Client: The target is a tautomerase family protein from Actinomycetes: MDVTVPEGGLSPRRKAGLVADVTELVLTAAGLTEAEGLRVWVLVHEQPEGTWGAAGNIVKFQELAALAQGQRGDA

The starting nanobody, numbered sequentially, is: QVQLVESGGGLVQSGDSLRLSCTASGRGASKFDMGWYRQAPGKRRELVADINRFGYIIYADSVKGRFTISRDNTKDTVYLQMNSLKPEDTAVYYCNAFRALLNLDYWGKGTQVTVSS

This is the structural model for those sequences.
Amino acid sequence: MDVTVPEGGLSPRRKAGLVADVTELVLTAAGLTEAEGLRVWVLVHEQPEGTWGAAGNIVKFQELAALAQGQRGDA
Amino acid sequence: QVQLVESGGGLVQSGDSLRLSCTASGRGASKFDMGWYRQAPGKRRELVADINRFGYIIYADSVKGRFTISRDNTKDTVYLQMNSLKPEDTAVYYCNAFRALLNLDYWGKGTQVTVSS
């Protein structure tokens, strides 16, 4: 399981929590138990600023953070 | 939904030990990552230790080698064993229950730890 996140956007604690949450989701979806947990790998890929593209445009991490906190005006 | 009850704070002398406990109750309590934050007067709240629900542990650099976090999943309880306490460890210690993807955070009311020199 590959998860891509902005570099510097997650604390070490949030990355550890993300790995735990995704592991649980995959085990549940696959009908696996925690005893089979080594069959589930979660790889967190931290993407550098200036390399996050959407709809043909580079999206700045500041814009991603604004979306995560709710609606923002066009500033 | 998740309630956190802390215990074990107090006044001790430099070099002493304390053990904090936090018990989580409520729906889905066993599905939360749990940890301890602390806040000293005039300072920002900081992570002290965390243990995710699969047993992965994080410590702040300032407490490594002195503090140990552990978890009893049968009781939904997290423990912080604090050894070799220093005056700099004086703070209110807060238990936290956390789910990253759901962006859920629950906090205890805090317990005071005071370390006199």

Consultant: All structures and binding outcomes here are computed predictions, not measurements.

Client: How does the nanobody fare with G35E, R53K and N96W?

Consultant: It scores below the starting design. Binder Asn96 originally hydrogen-bonds to target Arg13, which Gly35 grazes, while binder Arg53 forms salt bridges with target Asp21 and Glu24. Larger side chains may crowd Arg13, but the variant has no reliable pose to show this.

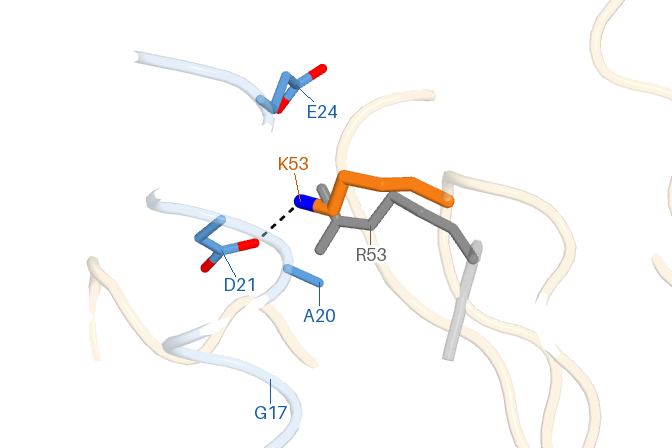
R53K beside target Asp21 and Glu24, with the old side chain gray, the new orange and target residues blue. Each close-up shows one of several predicted models, with close polar atoms joined by dashes; the description keeps to bonds found in a majority of the models.

Client: What about D33S, F54L and A100L?

Consultant: Predicted binding is far weaker, and the placement is uncertain. In the incumbent, binder Asp33 is peripheral, Phe54 rests against target Ala20, Thr23 and Glu34, and binder Ala100 sits on target Gly17. Glycine lets a partner approach a helix closely, so leucine may be too bulky at 100.

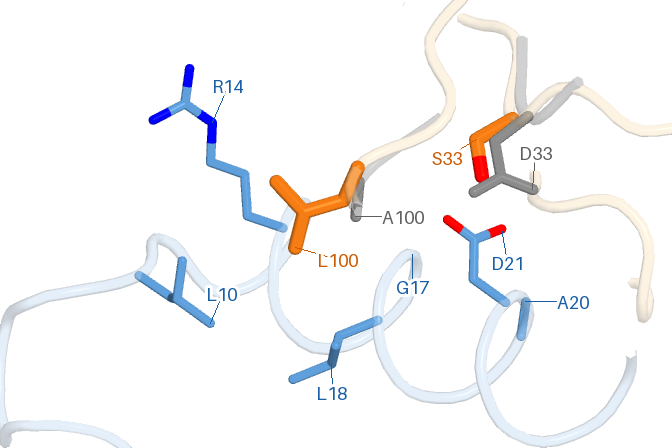
A100L and D33S with target Gly17, Ala20 and Asp21.

Client: And Y56I, I58L and L101I?

Consultant: This variant scores far below the incumbent. Before substitution, binder Tyr56 covers target Ala16, binder Ile58 meets target Pro12 and Arg13, and binder Leu101 meets target Leu18 and Asp21. The replacements are hydrophobic yet yield no dependable pose, suggesting that shape matters too.

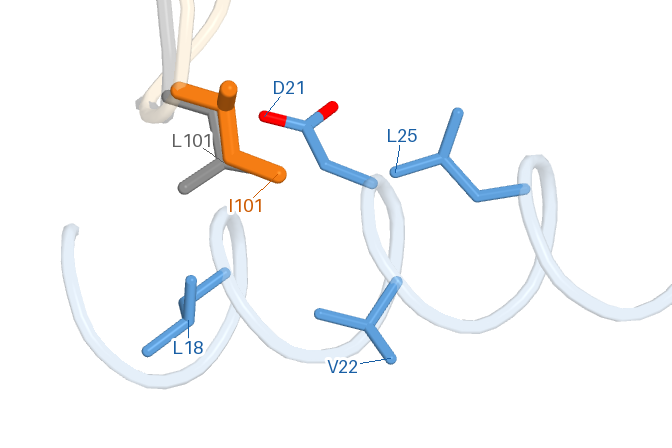
L101I with target Leu18, Asp21 and Val22.

Client: What do M34A and R53K do?

Consultant: They are predicted to be neutral, so the incumbent stays. Binder residue 34 only brushes target Arg13 either way. Binder Lys53 keeps the salt bridges to target Asp21 and Glu24, as expected from its charge, although binder Arg99 loses its bridge to Asp21.

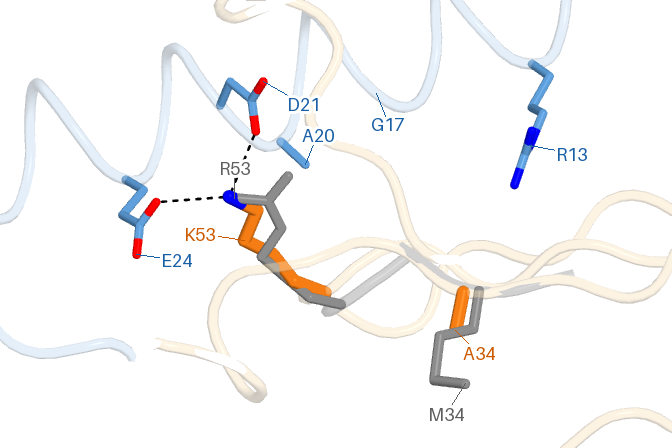
R53K and M34A with target Arg13, Asp21 and Glu24.

Client: How about F54L with A100G?

Consultant: The pair is predicted to be strongly deleterious, with no convincing placement. Leucine gives up the binder's broad ring against target Ala20 and Thr23. Glycine removes a methyl group near target Gly17 and may loosen the loop whose backbone hydrogen-bonds to target Asp21.

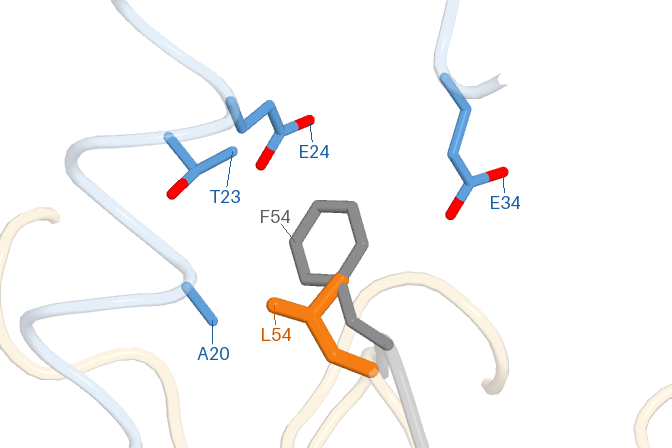
F54L with target Ala20, Thr23 and Glu34.

Client: And D50W, N96Y and A100V?

Consultant: They underperform in silico. Binder Asp50 and Asn96 normally hold target Arg13 through a salt bridge and a hydrogen bond. The new geometry is unresolved, but tryptophan cannot supply that negative charge, and valine may crowd target Gly17.

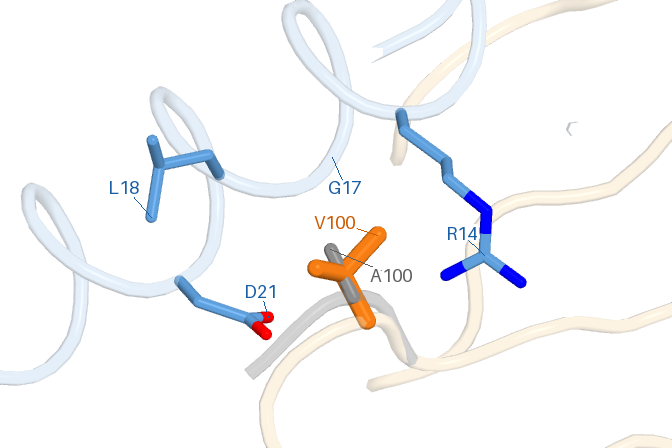
A100V with target Gly17, Leu18 and Asp21.

Client: What happens with N96I and N103Y?

Consultant: Predicted binding is weaker. The binder's asparagines hydrogen-bond to target Arg13 and Arg14, respectively. Isoleucine's side chain cannot do that, and tyrosine may reach too far, though there is no trustworthy pose to check.

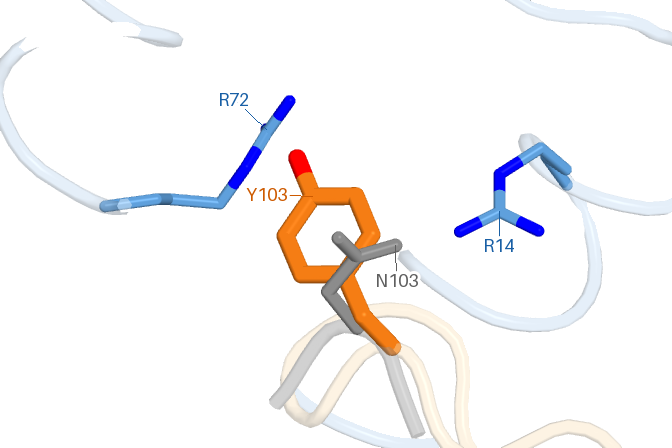
N103Y with target Arg14 and Arg72.

Client: What about F54Y, N96E and N103W?

Consultant: The variant scores below the incumbent and cannot be placed reliably. It replaces the same asparagines and adds a hydroxyl to the ring beside target Thr23. Glutamate could pair with target Arg13, but a complementary charge apparently does not rescue this combination.

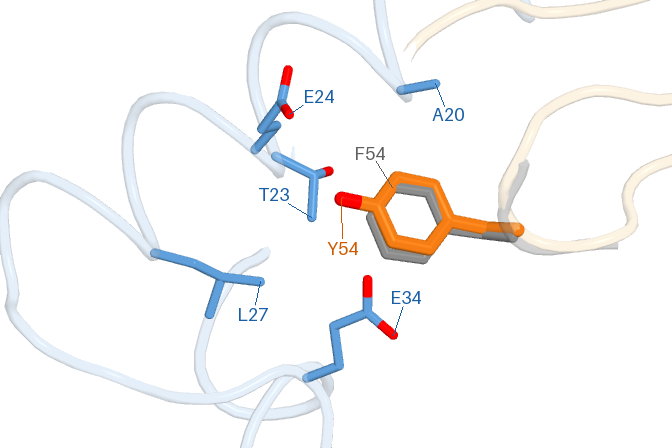
F54Y with target Ala20, Thr23 and Glu34.

Client: How do M34I and F98L fare?

Consultant: They are predicted to be beneficial, and this variant becomes the incumbent. Binder Leu98 lies against target Arg13 and Arg14 as phenylalanine did, while Ile34 remains marginal. Binder Asp33 and Asn96 gain backbone hydrogen bonds to Arg13, and binder Lys31 reaches target Glu24. The smaller leucine may let Arg13 settle in, but either substitution could be responsible.

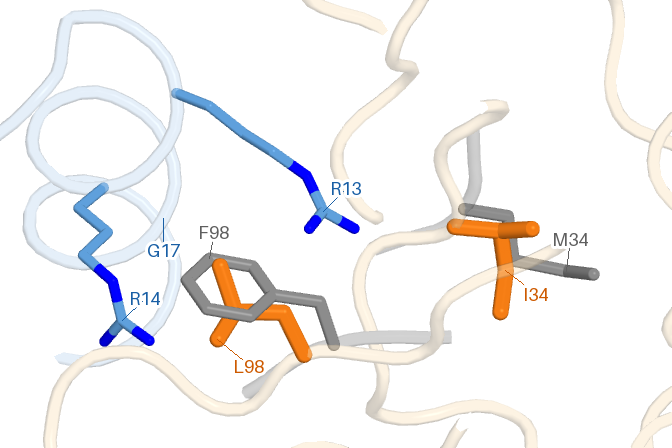
F98L and M34I with target Arg13 and Arg14.

Client: And I34V with N96Y?

Consultant: That pair underperforms the new incumbent in silico. Binder Val34 stays marginal. Tyr96 leans on target Arg13 and keeps the backbone hydrogen bond, but loses the side-chain one. Binder Leu47 also loses contact with Arg13, and binder Arg99 its bridge to target Asp21. A ring seems a poor replacement for the small amide.

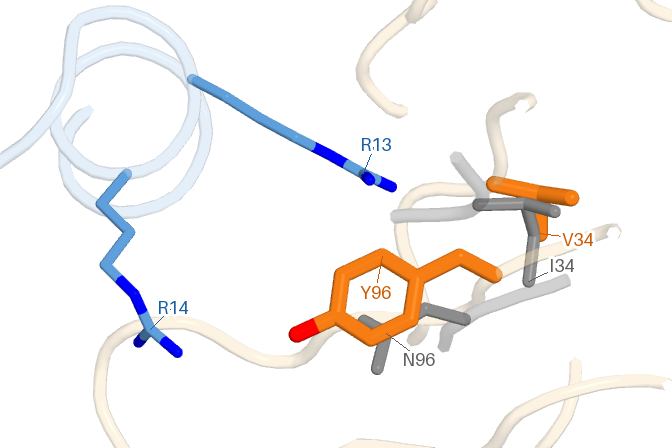
N96Y and I34V with target Arg13 and Arg14.

Client: What do D33S and F54Y do together?

Consultant: They are predicted to stabilize the complex, and both carry forward. Binder Ser33 loses the backbone hydrogen bond to target Arg13, and Tyr54 keeps target Ala20, Thr23 and Glu34 but not Leu27. Binder Arg99 gains packing against target Asp21, and binder Ala100 against target Leu18, while binder Leu101 leaves target Leu25. These mixed changes do not clearly explain the gain, though removing a negative charge near Asp21 may help.

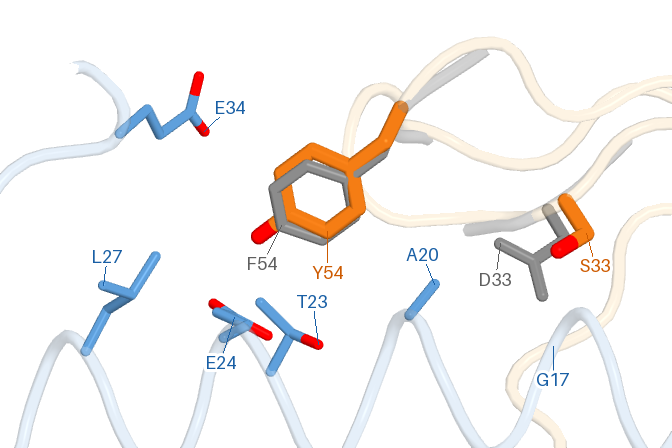
F54Y and D33S with target Gly17, Ala20, Thr23 and Glu34.

Client: How about Y54S and N96F?

Consultant: Predicted binding is much weaker, with no credible pose. Serine is probably too small to cover target Ala20 and Thr23, and phenylalanine cannot reproduce the side-chain hydrogen bond from binder Asn96 to target Arg13.

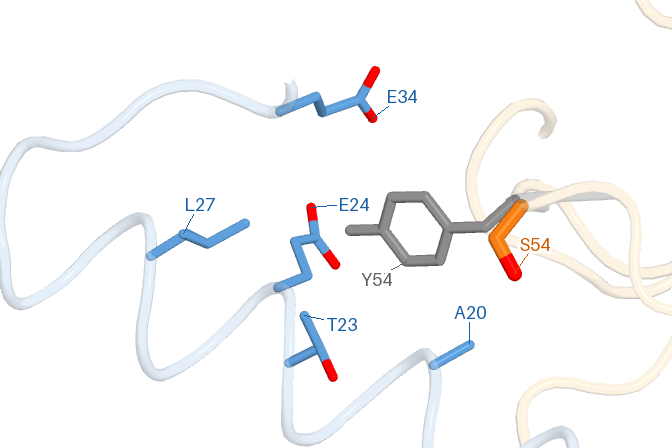
Y54S with target Ala20, Thr23 and Glu34.

Client: And R53S, Y54F and L102Y?

Consultant: This variant outperforms the incumbent in silico and replaces it. Binder Ser53 gives up salt bridges to target Glu24 and Glu34, but the restored Phe54 adds contact with target Glu24 and Leu27. Binder Tyr102 grazes target Leu25, where leucine had no consistent contact. Broader ring packing may outweigh the lost bridges, though no substitution is isolated.

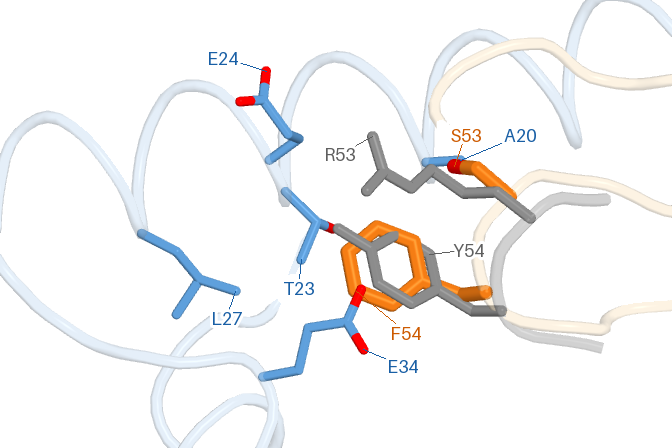
Y54F and R53S with target Glu24, Leu27 and Glu34.

Client: What about K31R and S53N?

Consultant: They are predicted to be deleterious. Binder Arg31 preserves lysine's salt bridge to target Glu24, and Asn53 remains as peripheral as serine. Neighboring binder Asn52 loses its hydrogen bond to the backbone of target Ala16, so the cost may be indirect.

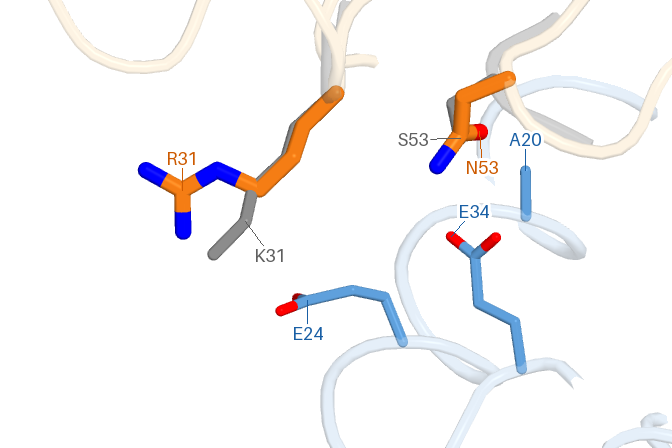
K31R and S53N with target Ala20, Glu24 and Glu34.

Client: How do N52Y and L101T fare?

Consultant: They score far below the incumbent, leaving the pose undetermined. Tyrosine probably cannot reproduce the short reach of binder Asn52 to target Ala16. Threonine is smaller and more polar than binder Leu101, so it likely suits target Leu18 and Val22 less well.

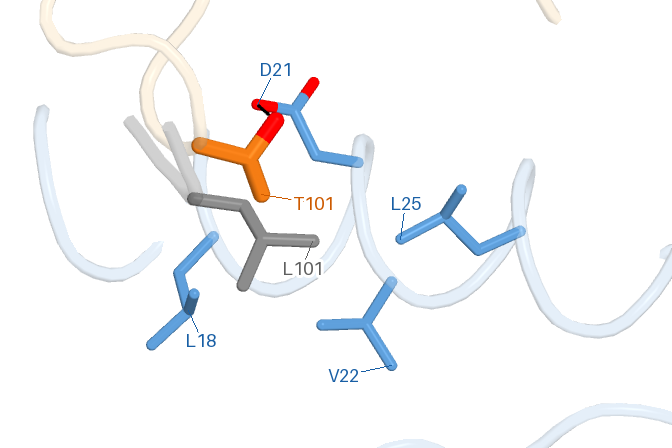
L101T with target Leu18, Asp21 and Val22.

Client: And S33L, S53T and L98F?

Consultant: They are predicted to destabilize the complex greatly. Binder Leu33 now presses against target Ala16, binder Thr53 stays peripheral, and Phe98 still meets target Arg13 and Arg14. However, Arg13 loses binder Leu47 and Asp50, pairing with binder Asp105 instead. Added bulk at 33 or 98 may displace it from its pocket.

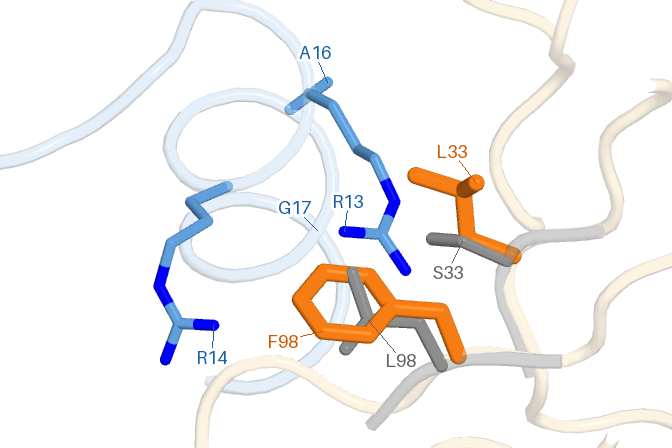
L98F and S33L with target Arg13, Arg14 and Ala16.

Client: Which design is best overall?

Consultant: The one carrying D33S, M34I, R53S, F98L and L102Y: QVQLVESGGGLVQSGDSLRLSCTASGRGASKFSIGWYRQAPGKRRELVADINSFGYIIYADSVKGRFTISRDNTKDTVYLQMNSLKPEDTAVYYCNALRALYNLDYWGKGTQVTVSS

It scores far above the start, with moderate confidence in its predicted interface.

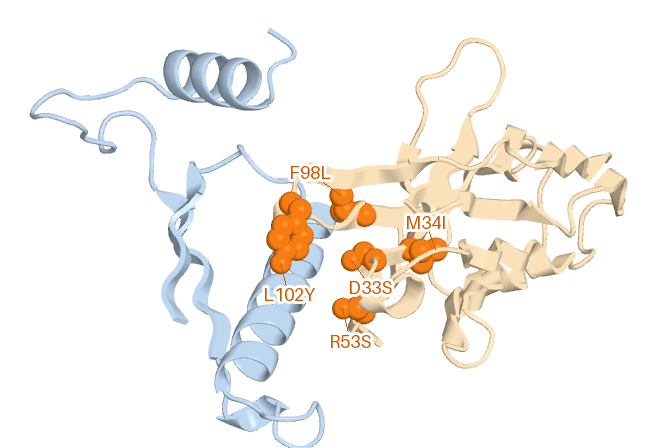
The final complex, with the target pale blue, the binder pale orange and side chains differing from the start as orange spheres.

Client: What does this target want from a binder?

Consultant: The predictions favor a fitted pocket for target Arg13: a negative charge at binder Asp50, hydrogen bonds from Tyr37 and Asn96, and hydrophobic walls from Leu47, Ile58 and Leu98.

Along the target helix, they favor an aromatic ring at binder position 54, alanine at 100 against target Gly17, and leucine at 101 against target Leu18 and Val22. Binder Tyr56 and Asn52 engage target Ala16, binder Asn103 hydrogen-bonds to target Arg14, and binder Lys31 and Arg99 supply positive charge for the target's Asp21 and Glu24 patch. Serine suffices at binder positions 33 and 53.

They argue against replacing binder Asn96, resizing Ala100, removing the ring at 54 or crowding the Arg13 pocket. Because every variant combines substitutions, these individual preferences remain inferences.